Side-chain edits to a nanobody against a CsbD-like protein

The surface covered by this nanobody is largely helical, with glutamines and charged residues interspersed among hydrophobic side chains. It belongs to a CsbD-like domain-containing protein from Rhodoferax sp. TH121. All structures and binding outcomes here come from prediction rather than measurement.

Target sequence: MKDAARYWALVESNWKQLAGQAKAQWGKFTDEELTAIAGRREQFMGKLQEHYALSTLEVERQMAQWARKASEPWFKKPPEKDTPS

Starting nanobody: QVQLQESGGGLVQAGGSLRLSCAASGSISDFDYVGWYRQAPGKQRELVAHSFRGLSTIYADSVKGRFTISRDNAKNTVYLQMNSLKPEDTAVYYCNADRMDDNLDVYDYWGQGTQVTVSS

Predicted complex (target, then binder):
């Protein structure tokens, strides 16, 4: 497994900005669940499996791919109004 | 090896429309993400839009409501419909597709780019 843990560390560090994108990609999450998860990989994986009929392998694959995309500077774009400069 | 080739760029007046196409040499249904990026001279490449397996779509805030990404899996083609174009949309537009296999290896493909120029 290449780099998946490194990418998820960036997701966890930026969770306030990325939780909305996770909700857009996997629409069964509530805002309350995403807040409680707080970017923790194992808790997010457990909720994905709870909400979706996907194998453990497929859930891990989707999480790793999303975490990779979310780690790229052009993918993770903070809201302009809410970013102090 | 999958090859991506963009077309449909050109010069257009502000307020106009263009439709970009990206033809793939392989099946686009195999990809996790397909999308469009753009780069203006002297700026970093930025996401315009991407689609995750046709299930969800993310747009840059600057293009929401004006641009629409779509795909035609039978033609192995990804489209970007660009309406209400502004001079700040001037850039080289790149098609991108990627997938991750079961071993978590990433396969990432980019087109050569097509120029879009929006005059005032």
């Amino acid at each position: 497994m290449k780099d998946a843990a490194r990418y998820w560390a960036l997701v966890e560090s930026n969770w306030k900005q990325l939780a909305g994108q996770a909700k857009a990609q996997w629409g069964k999450f509530t805002d309350e669940e995403l807040t409680a998860i707080a970017g923790r990989r194992e808790q997010f994986m457990g909720k994905l499996q709870e909400h979706y009929a996907l194998s453990t392998l497929e859930v891990e694959r989707q999480m790793a791919q999303w975490a990779r995309k979310a780690s790229e500077p052009w993918f993770k774009k903070p809201p302009e109004k809410d970013t102090p400069s | 090896q999958v090859q991506l080739q963009e077309s449909g760029g050109g010069l257009v007046q502000a307020g106009g429309s263009l439709r970009l196409s990206c033809a793939a040499s392989g099946s686009i249904s195999d990809f996790d993400y397909v999308g469009w990026y753009r780069q203006a001279p002297g700026k970093q490449r930025e996401l315009v839009a991407h689609s995750f397996r046709g299930l969800s779509t993310i747009y840059a805030d600057s293009v929401k409501g004006r641009f629409t990404i779509s795909r035609d899996n039978a033609k192995n083609t990804v489209y970007l419909q660009m309406n209400s174009l502004k001079p700040e949309d001037t850039a080289v537009y790149y098609c991108n597709a990627d997938r991750m296999d079961d071993n978590l290896d990433v396969y990432d493909y980019w087109g050569q780019g097509t120029q879009v120029t929006v005059s005032s």

Numbering runs sequentially along each chain and follows no antibody convention. At the outset, the binder's CDR1 and CDR2 loops lie around target Gln25, Gln62 and Gln65, while CDR3 extends along target Arg61, Ala64 and Arg68. Each candidate is made from, and compared with, the best design so far.

1. With phenylalanine in place of Tyr33 in CDR1, the binder is predicted to grip the target less tightly. The tyrosine hydrogen-bonds to target Gln25 and rests against Gln25, Gln65 and Lys69. The candidate has no reliable pose, but since only a hydroxyl is removed, that polar group probably helps to seat the starting design.

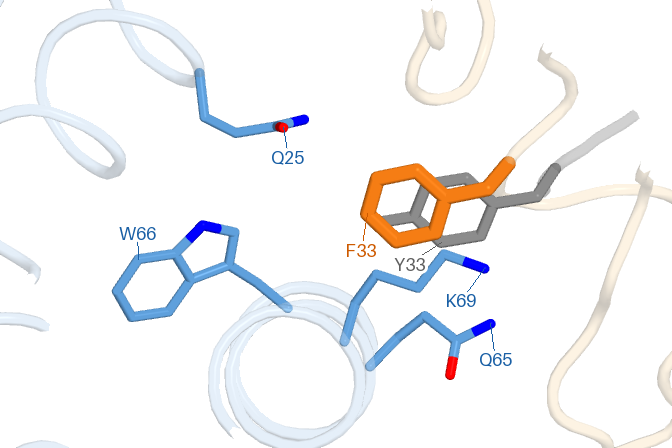
Phenylalanine in place of Tyr33 near target Gln25, Gln65 and Lys69, with the old side chain gray, the new one orange and target residues blue. Only one of the repeated predictions is pictured each time, with dashes for its possible hydrogen bonds; the description keeps to bonds found in a majority of the models.

2. If leucine in place of Tyr33 is tested, it should come out behind the starting design. Leucine offers neither a hydrogen bond to target Gln25 nor a flat ring to lay against Gln65 and Lys69. Either loss could contribute, although the pose is too uncertain to show which.

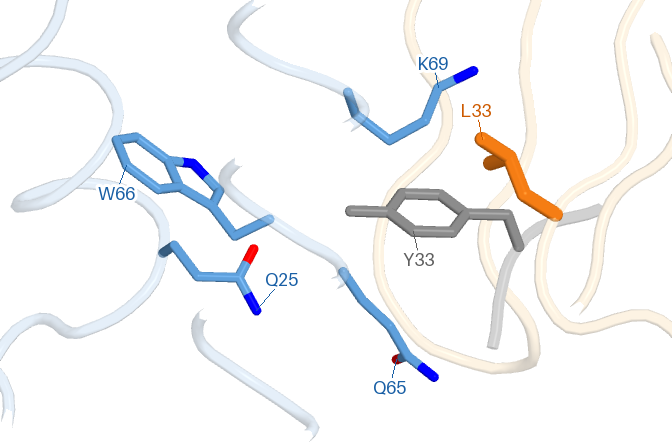
Leucine in place of Tyr33, with target Gln25, Gln65 and Lys69.

3. With aspartate in place of His50 and tryptophan in place of Ser56 in CDR2, and glutamate in place of Met100 in CDR3, the target is expected to find the binder a looser partner. His50 only grazes target Lys69 and Ser56 touches Gln25, whereas Met100 lies along Arg61, Ala64 and Gln65. A charge may suit that last site poorly, but no dependable pose emerges and the edits cannot be separated.

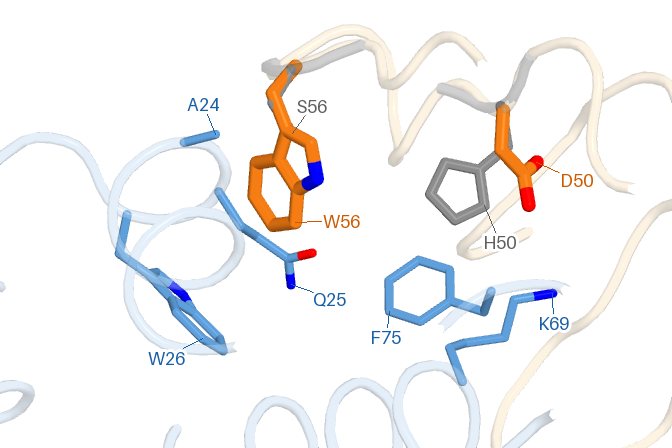
Tryptophan in place of Ser56 and aspartate in place of His50, laid onto the earlier pose near target Gln25, Trp26 and Lys69.

4. Introduced into CDR1, leucine in place of Asp32 produces a predicted loss in binding. The aspartate forms a salt bridge with target Arg61 and a hydrogen bond with Gln65. A hydrocarbon side chain can make neither, which plausibly explains why the candidate cannot be placed with confidence.

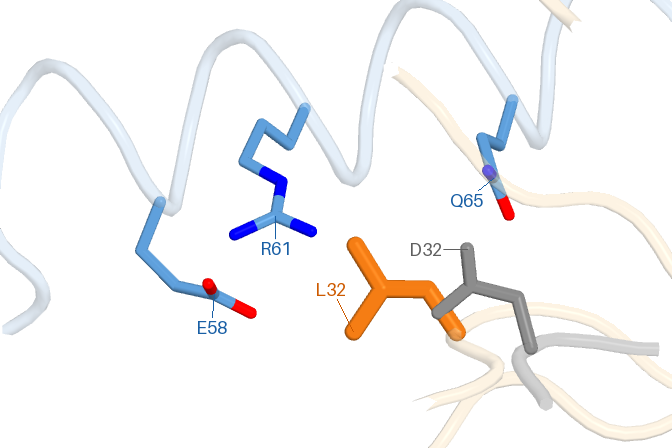
Leucine in place of Asp32, with target Glu58, Arg61 and Gln65.

5. The form with glutamate in place of Asp98 in CDR3 is modelled to grip about as tightly as the starting design. Both acids hydrogen-bond to target Gln65 and form salt bridges with Arg68 and Lys69, whose flexible side chains presumably accommodate the extra length. With nothing gained, Asp98 stays.

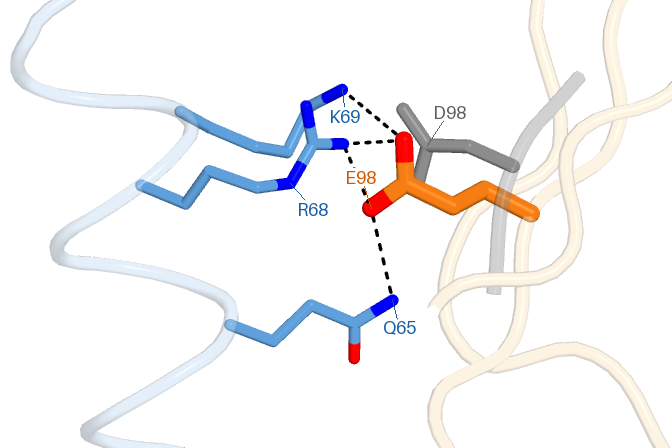
Glutamate in place of Asp98, with target Gln65, Arg68 and Lys69.

6. Proline in place of Asp101 in CDR3 should leave the binder behind the starting design. The aspartate makes only glancing contact with target Arg61 and the candidate's pose is unresolved, so contacts do not explain the result. Proline restricts the backbone and may distort the loop.

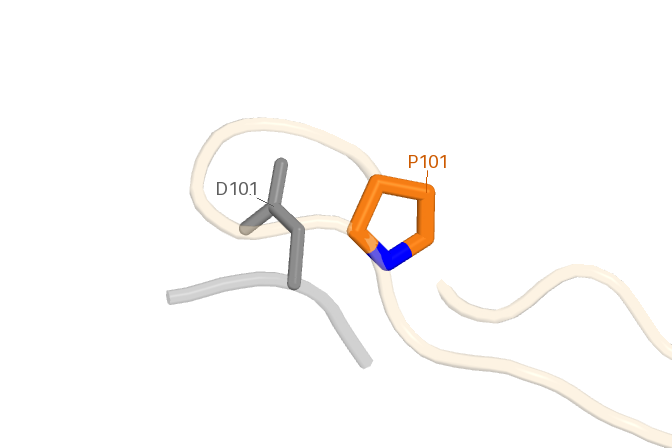
Proline in place of Asp101, with no target residue close enough to be drawn.

7. Leucine in place of Asp32, tyrosine in place of Arg53 in CDR2 and glutamate in place of Asp98 together make a looser predicted partner. Replacing Arg53 removes a positive charge near target Arg61, but Leu32 again forfeits the salt bridge to that residue, and no trustworthy pose results. Leu32 is unfavorable alone and Glu98 roughly neutral, so Leu32 is the likeliest cause, while the effect of Tyr53 remains unknown.

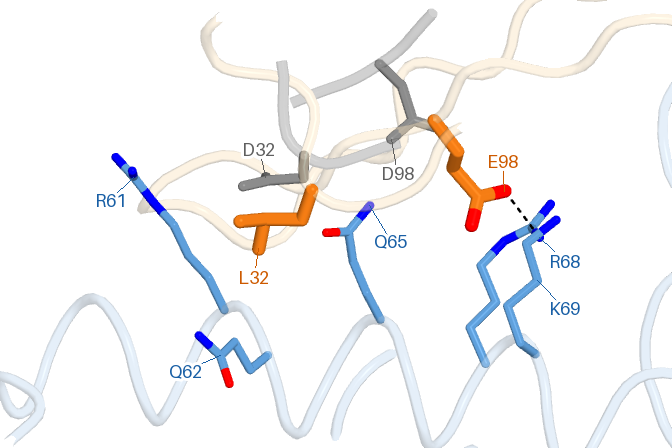
Glutamate in place of Asp98 and leucine in place of Asp32, with target Arg61, Gln65, Arg68 and Lys69.

8. Tryptophan in place of Phe52 in CDR2 produces a computed gain in binding. Both rings lie against target Gln25 and Gln62, but the pose shifts. Binder Asn96 gains a hydrogen bond to target Lys69, Asp98 settles against that lysine, and Asp108 forms a salt bridge with Arg68. Binder Leu47 leaves target Trp74, and Asp102 leaves Leu57. The larger ring may help by reseating the binder, and Trp52 is carried forward.

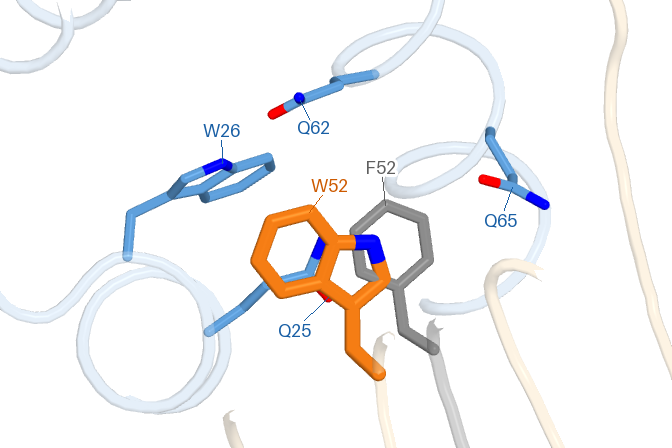
Tryptophan in place of Phe52, with target Gln25, Trp26, Gln62 and Gln65.

9. With tyrosine in place of Asp102 in CDR3, the binder is predicted to grip more tightly. The aspartate sits close to the like charge of target Glu58, whereas the tyrosine hydrogen-bonds to Glu58 and nestles against Leu57, Glu58 and Arg61. Exchanging repulsion for these contacts appears to outweigh the loss of the salt bridge between binder Asp108 and target Arg68. Tyr102 joins Trp52 in the best design so far.

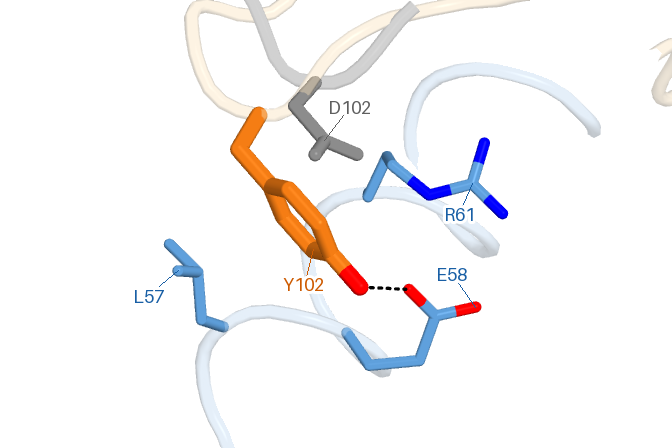
Tyrosine in place of Asp102, with target Leu57, Glu58 and Arg61.

10. If tryptophan in place of Tyr33 is tested, it should come out far behind the best design so far. The new ring keeps contact with target Gln65 and Lys69 and reaches Phe75, but gives up Gln25 and its hydrogen bond. The pose shifts, bringing binder Leu47 and His50 against target Trp74 and breaking the hydrogen bonds from binder Tyr37 to Lys69 and Glu72. The added hydrophobic contact seems insufficient to replace the polar ones.

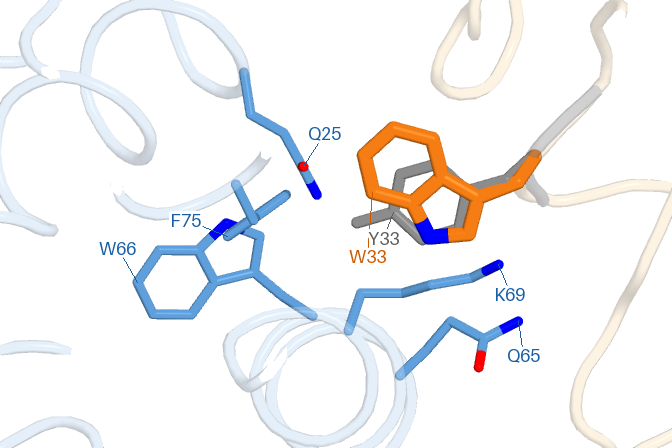
Tryptophan in place of Tyr33, with target Gln25, Gln65, Lys69 and Phe75.

11. Given phenylalanine in place of Trp52 and prolines in place of Ser56 and Thr57, all in CDR2, the binder is expected to be a much looser partner. In a shifted pose, the ring at position 52 moves from target Gln25 and Gln62 to Gln65, Trp66 and Lys69. Ser56 hydrogen-bonds to the backbone of target Ala24 and Gln25, while Pro56 retains only a backbone bond to Gln25. Position 57 has no lasting contact in either form. Binder Asp32 and Tyr33 also lose their hydrogen bonds, suggesting a disturbance that reaches CDR1 but cannot be assigned to one edit.

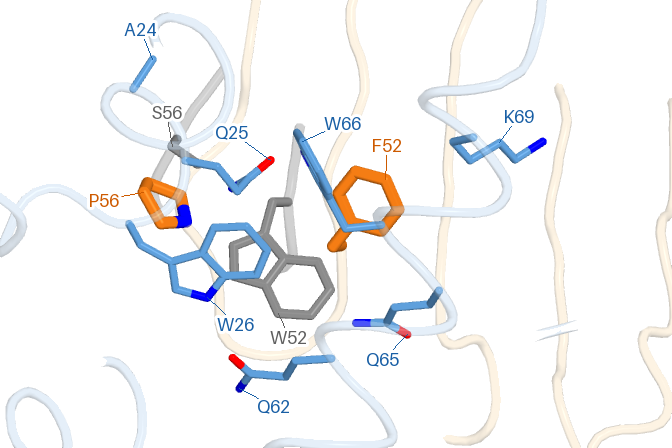
Phenylalanine in place of Trp52 and proline in place of Ser56, with target Ala24, Gln25, Gln62, Gln65, Trp66 and Lys69.

12. Tryptophan in place of Tyr33, proline in place of Ser56 and serine in place of Asp108 in CDR3 produce a large predicted loss in binding. Trp33 leaves target Gln25, which bonds to the Pro56 backbone and to binder His50. As the pose shifts, binder Trp52 reaches target Trp26 and Arg45 pairs with Glu72, but Asp32 loses Gln65 and Tyr37 loses its bond to Lys69. Ser108 merely brushes target Arg68, Lys69 and Thr83. Although Asp108 has no steady contact beforehand, removing an acid near these basic residues may be costly.

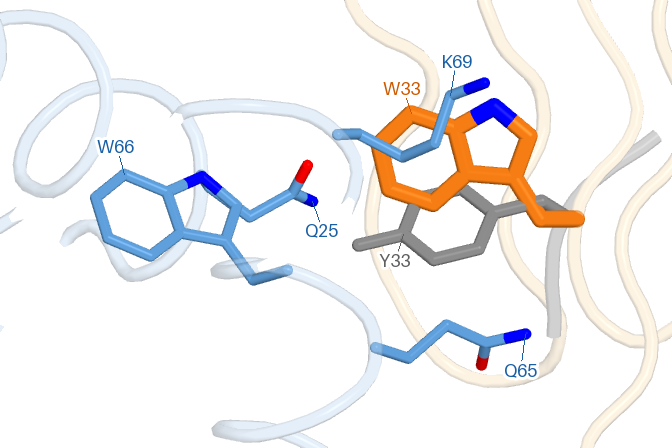
Tryptophan in place of Tyr33, with target Gln25, Gln65, Trp66 and Lys69.

13. The form with arginine in place of Tyr33, asparagine in place of Arg53 and threonine in place of Ile58 in CDR2 is modelled to grip far less tightly. It adopts a different pose, in which position 58 moves from target Gln21 to a hydrogen bond with Glu72. Asn53 removes the like charge near target Arg61 but finds no stable partner, and Arg33 trades the tyrosine's contacts for a like charge near Arg68. That repulsion is one plausible contributor.

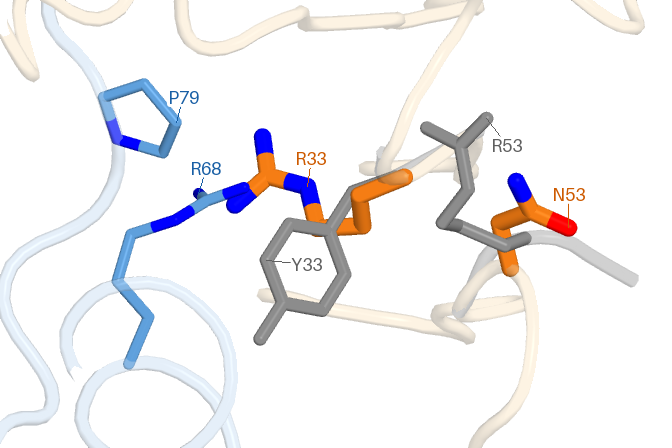
Arginine in place of Tyr33 and asparagine in place of Arg53, with the old binder laid onto the new pose near target Arg68 and Pro79.

14. Tryptophan in place of Tyr33, proline in place of Ser56 and alanine in place of Val106 in CDR3 should come out ahead of the best design so far. Trp33 lies against target Gln65 and Lys69 and relinquishes Gln25, which receives hydrogen bonds from binder His50 and the Pro56 backbone. Pro56 also rests on Gln25, and Ala106, like the valine, touches Arg68. Binder Trp52 gains contact with target Trp26 and a hydrogen bond to Gln65, while Tyr37 loses its bonds to Lys69 and Glu72.

All three edits are carried forward. Candidate 12 shares Trp33 and Pro56, so the contrast rests on shrinking residue 106, keeping Asp108, or both. The value of Trp33 evidently depends on its accompanying residues.

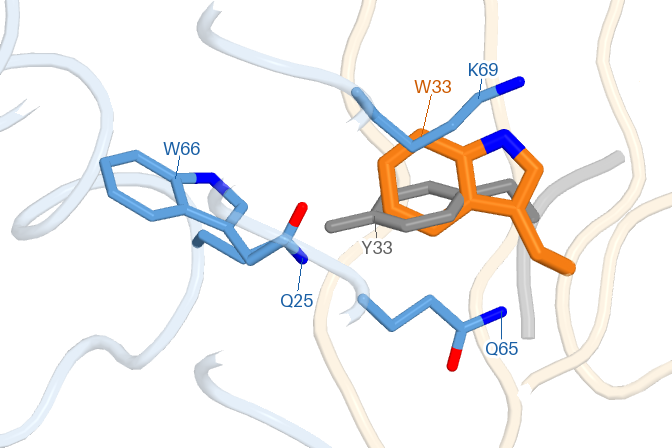
Tryptophan in place of Tyr33, shown with target Gln25, Gln65, Trp66 and Lys69.

15. With phenylalanine in place of Trp52 and, in CDR3, leucine in place of Arg99 and isoleucine in place of Ala106, the target should find the binder a looser partner. The smaller ring loses target Trp26 and the hydrogen bond to Gln65. Leu99 gives up the arginine's marginal contacts with Gln65 and Arg68, while Ile106 still touches Arg68. Binder Asp32, Asp98 and Met100 lose polar links to target Gln65, Arg68 and Arg61, respectively. The result agrees with the earlier preference for Trp52, though the other edits may contribute.

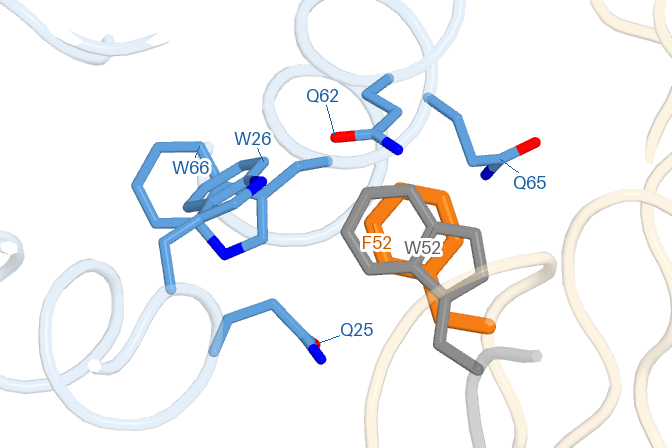
Phenylalanine in place of Trp52, with target Gln25, Trp26, Gln62, Gln65 and Trp66.

16. Glutamate in place of Leu55 in CDR2, with methionine in place of Arg99 and glycine in place of Leu104 in CDR3, produces a large computed loss in binding. Glu55 abandons target Trp26, and Gly104 has no side chain to cover Met1, Arg61 and Ala64. Position 99 remains peripheral. Binder Trp52 also loses Trp26, and Asp32 and His50 lose their hydrogen bonds. Removing the two leucines probably matters, although neither change is tested alone.

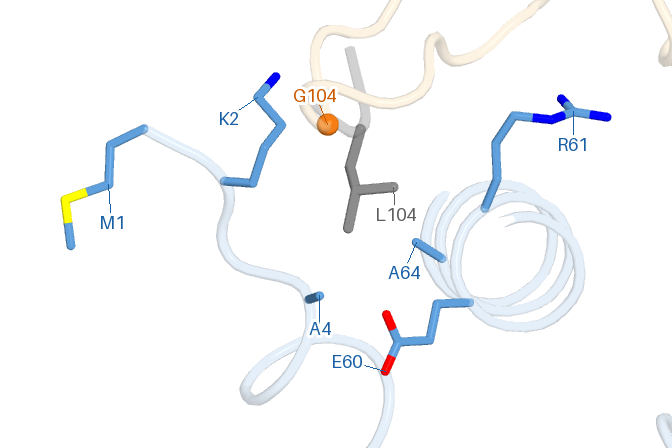
Glycine in place of Leu104, with target Met1, Ala4, Arg61 and Ala64.

17. With tyrosine in place of Leu55, the binder is predicted to grip far less tightly. The leucine rests against target Trp26, and the longer, rigid tyrosine may not fit the same space. No credible pose is available to confirm this, and Leu55 stays.

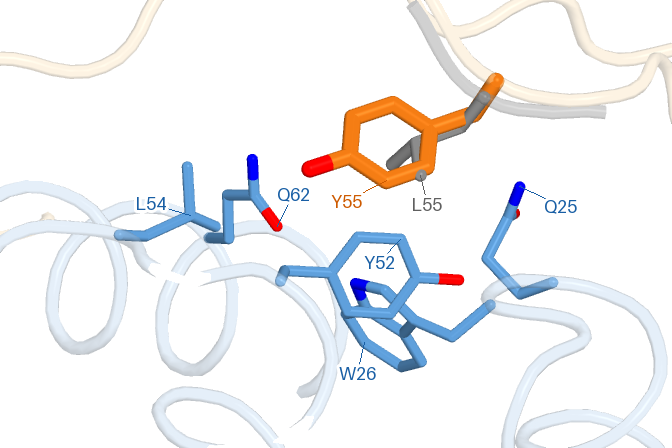
Tyrosine in place of Leu55, laid onto the earlier pose near target Gln25, Trp26, Tyr52, Leu54 and Gln62.

The best design overall is candidate 14, which carries Trp33, Trp52, Pro56, Tyr102 and Ala106. Its interface is modelled with confidence, and its predicted binding is far stronger than that of the starting design.

Final nanobody: QVQLQESGGGLVQAGGSLRLSCAASGSISDFDWVGWYRQAPGKQRELVAHSWRGLPTIYADSVKGRFTISRDNAKNTVYLQMNSLKPEDTAVYYCNADRMDYNLDAYDYWGQGTQVTVSS

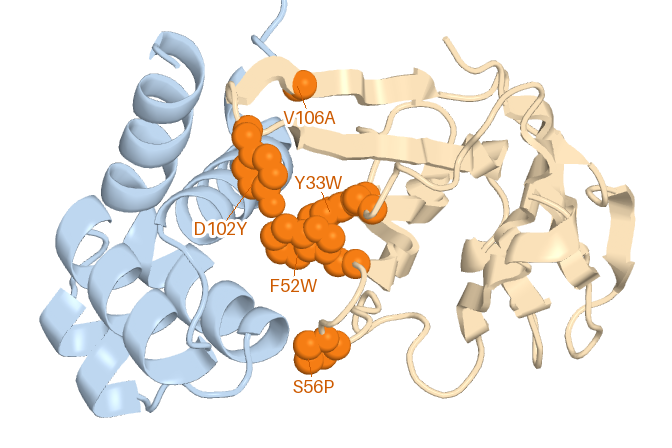
The whole final complex, with the target pale blue, the binder pale orange and the side chains that differ from the start as orange spheres.

Against this target, the predictions favor aromatic side chains that can also hydrogen-bond. Tryptophan at binder position 52 spans target Gln25, Trp26, Gln62, Gln65 and Trp66, and tyrosine at 102 complements Leu57, Glu58 and Arg61. These are the two gains traced to single edits. Target Gln25 appears to need polar partners, supplied first by binder Tyr33 and finally by His50 and the Pro56 backbone. Tryptophan at 33 is favored only in combination with Pro56, Ala106 and a retained Asp108.

The predictions also favor acids facing the target's basic residues: binder Asp32 at Arg61, and Asp98 and Asp108 at Arg68 and Lys69, with glutamate tolerated at 98. Binder Leu55, Met100 and Leu104 provide hydrophobic cover at target Trp26 and around Arg61 and Ala64, though the evidence for the latter two comes from combined edits. The choices to avoid are an acid at 102 beside target Glu58, leucine at 32, proline at 101, tyrosine at 55, and replacing Tyr33 on its own with phenylalanine, leucine or tryptophan.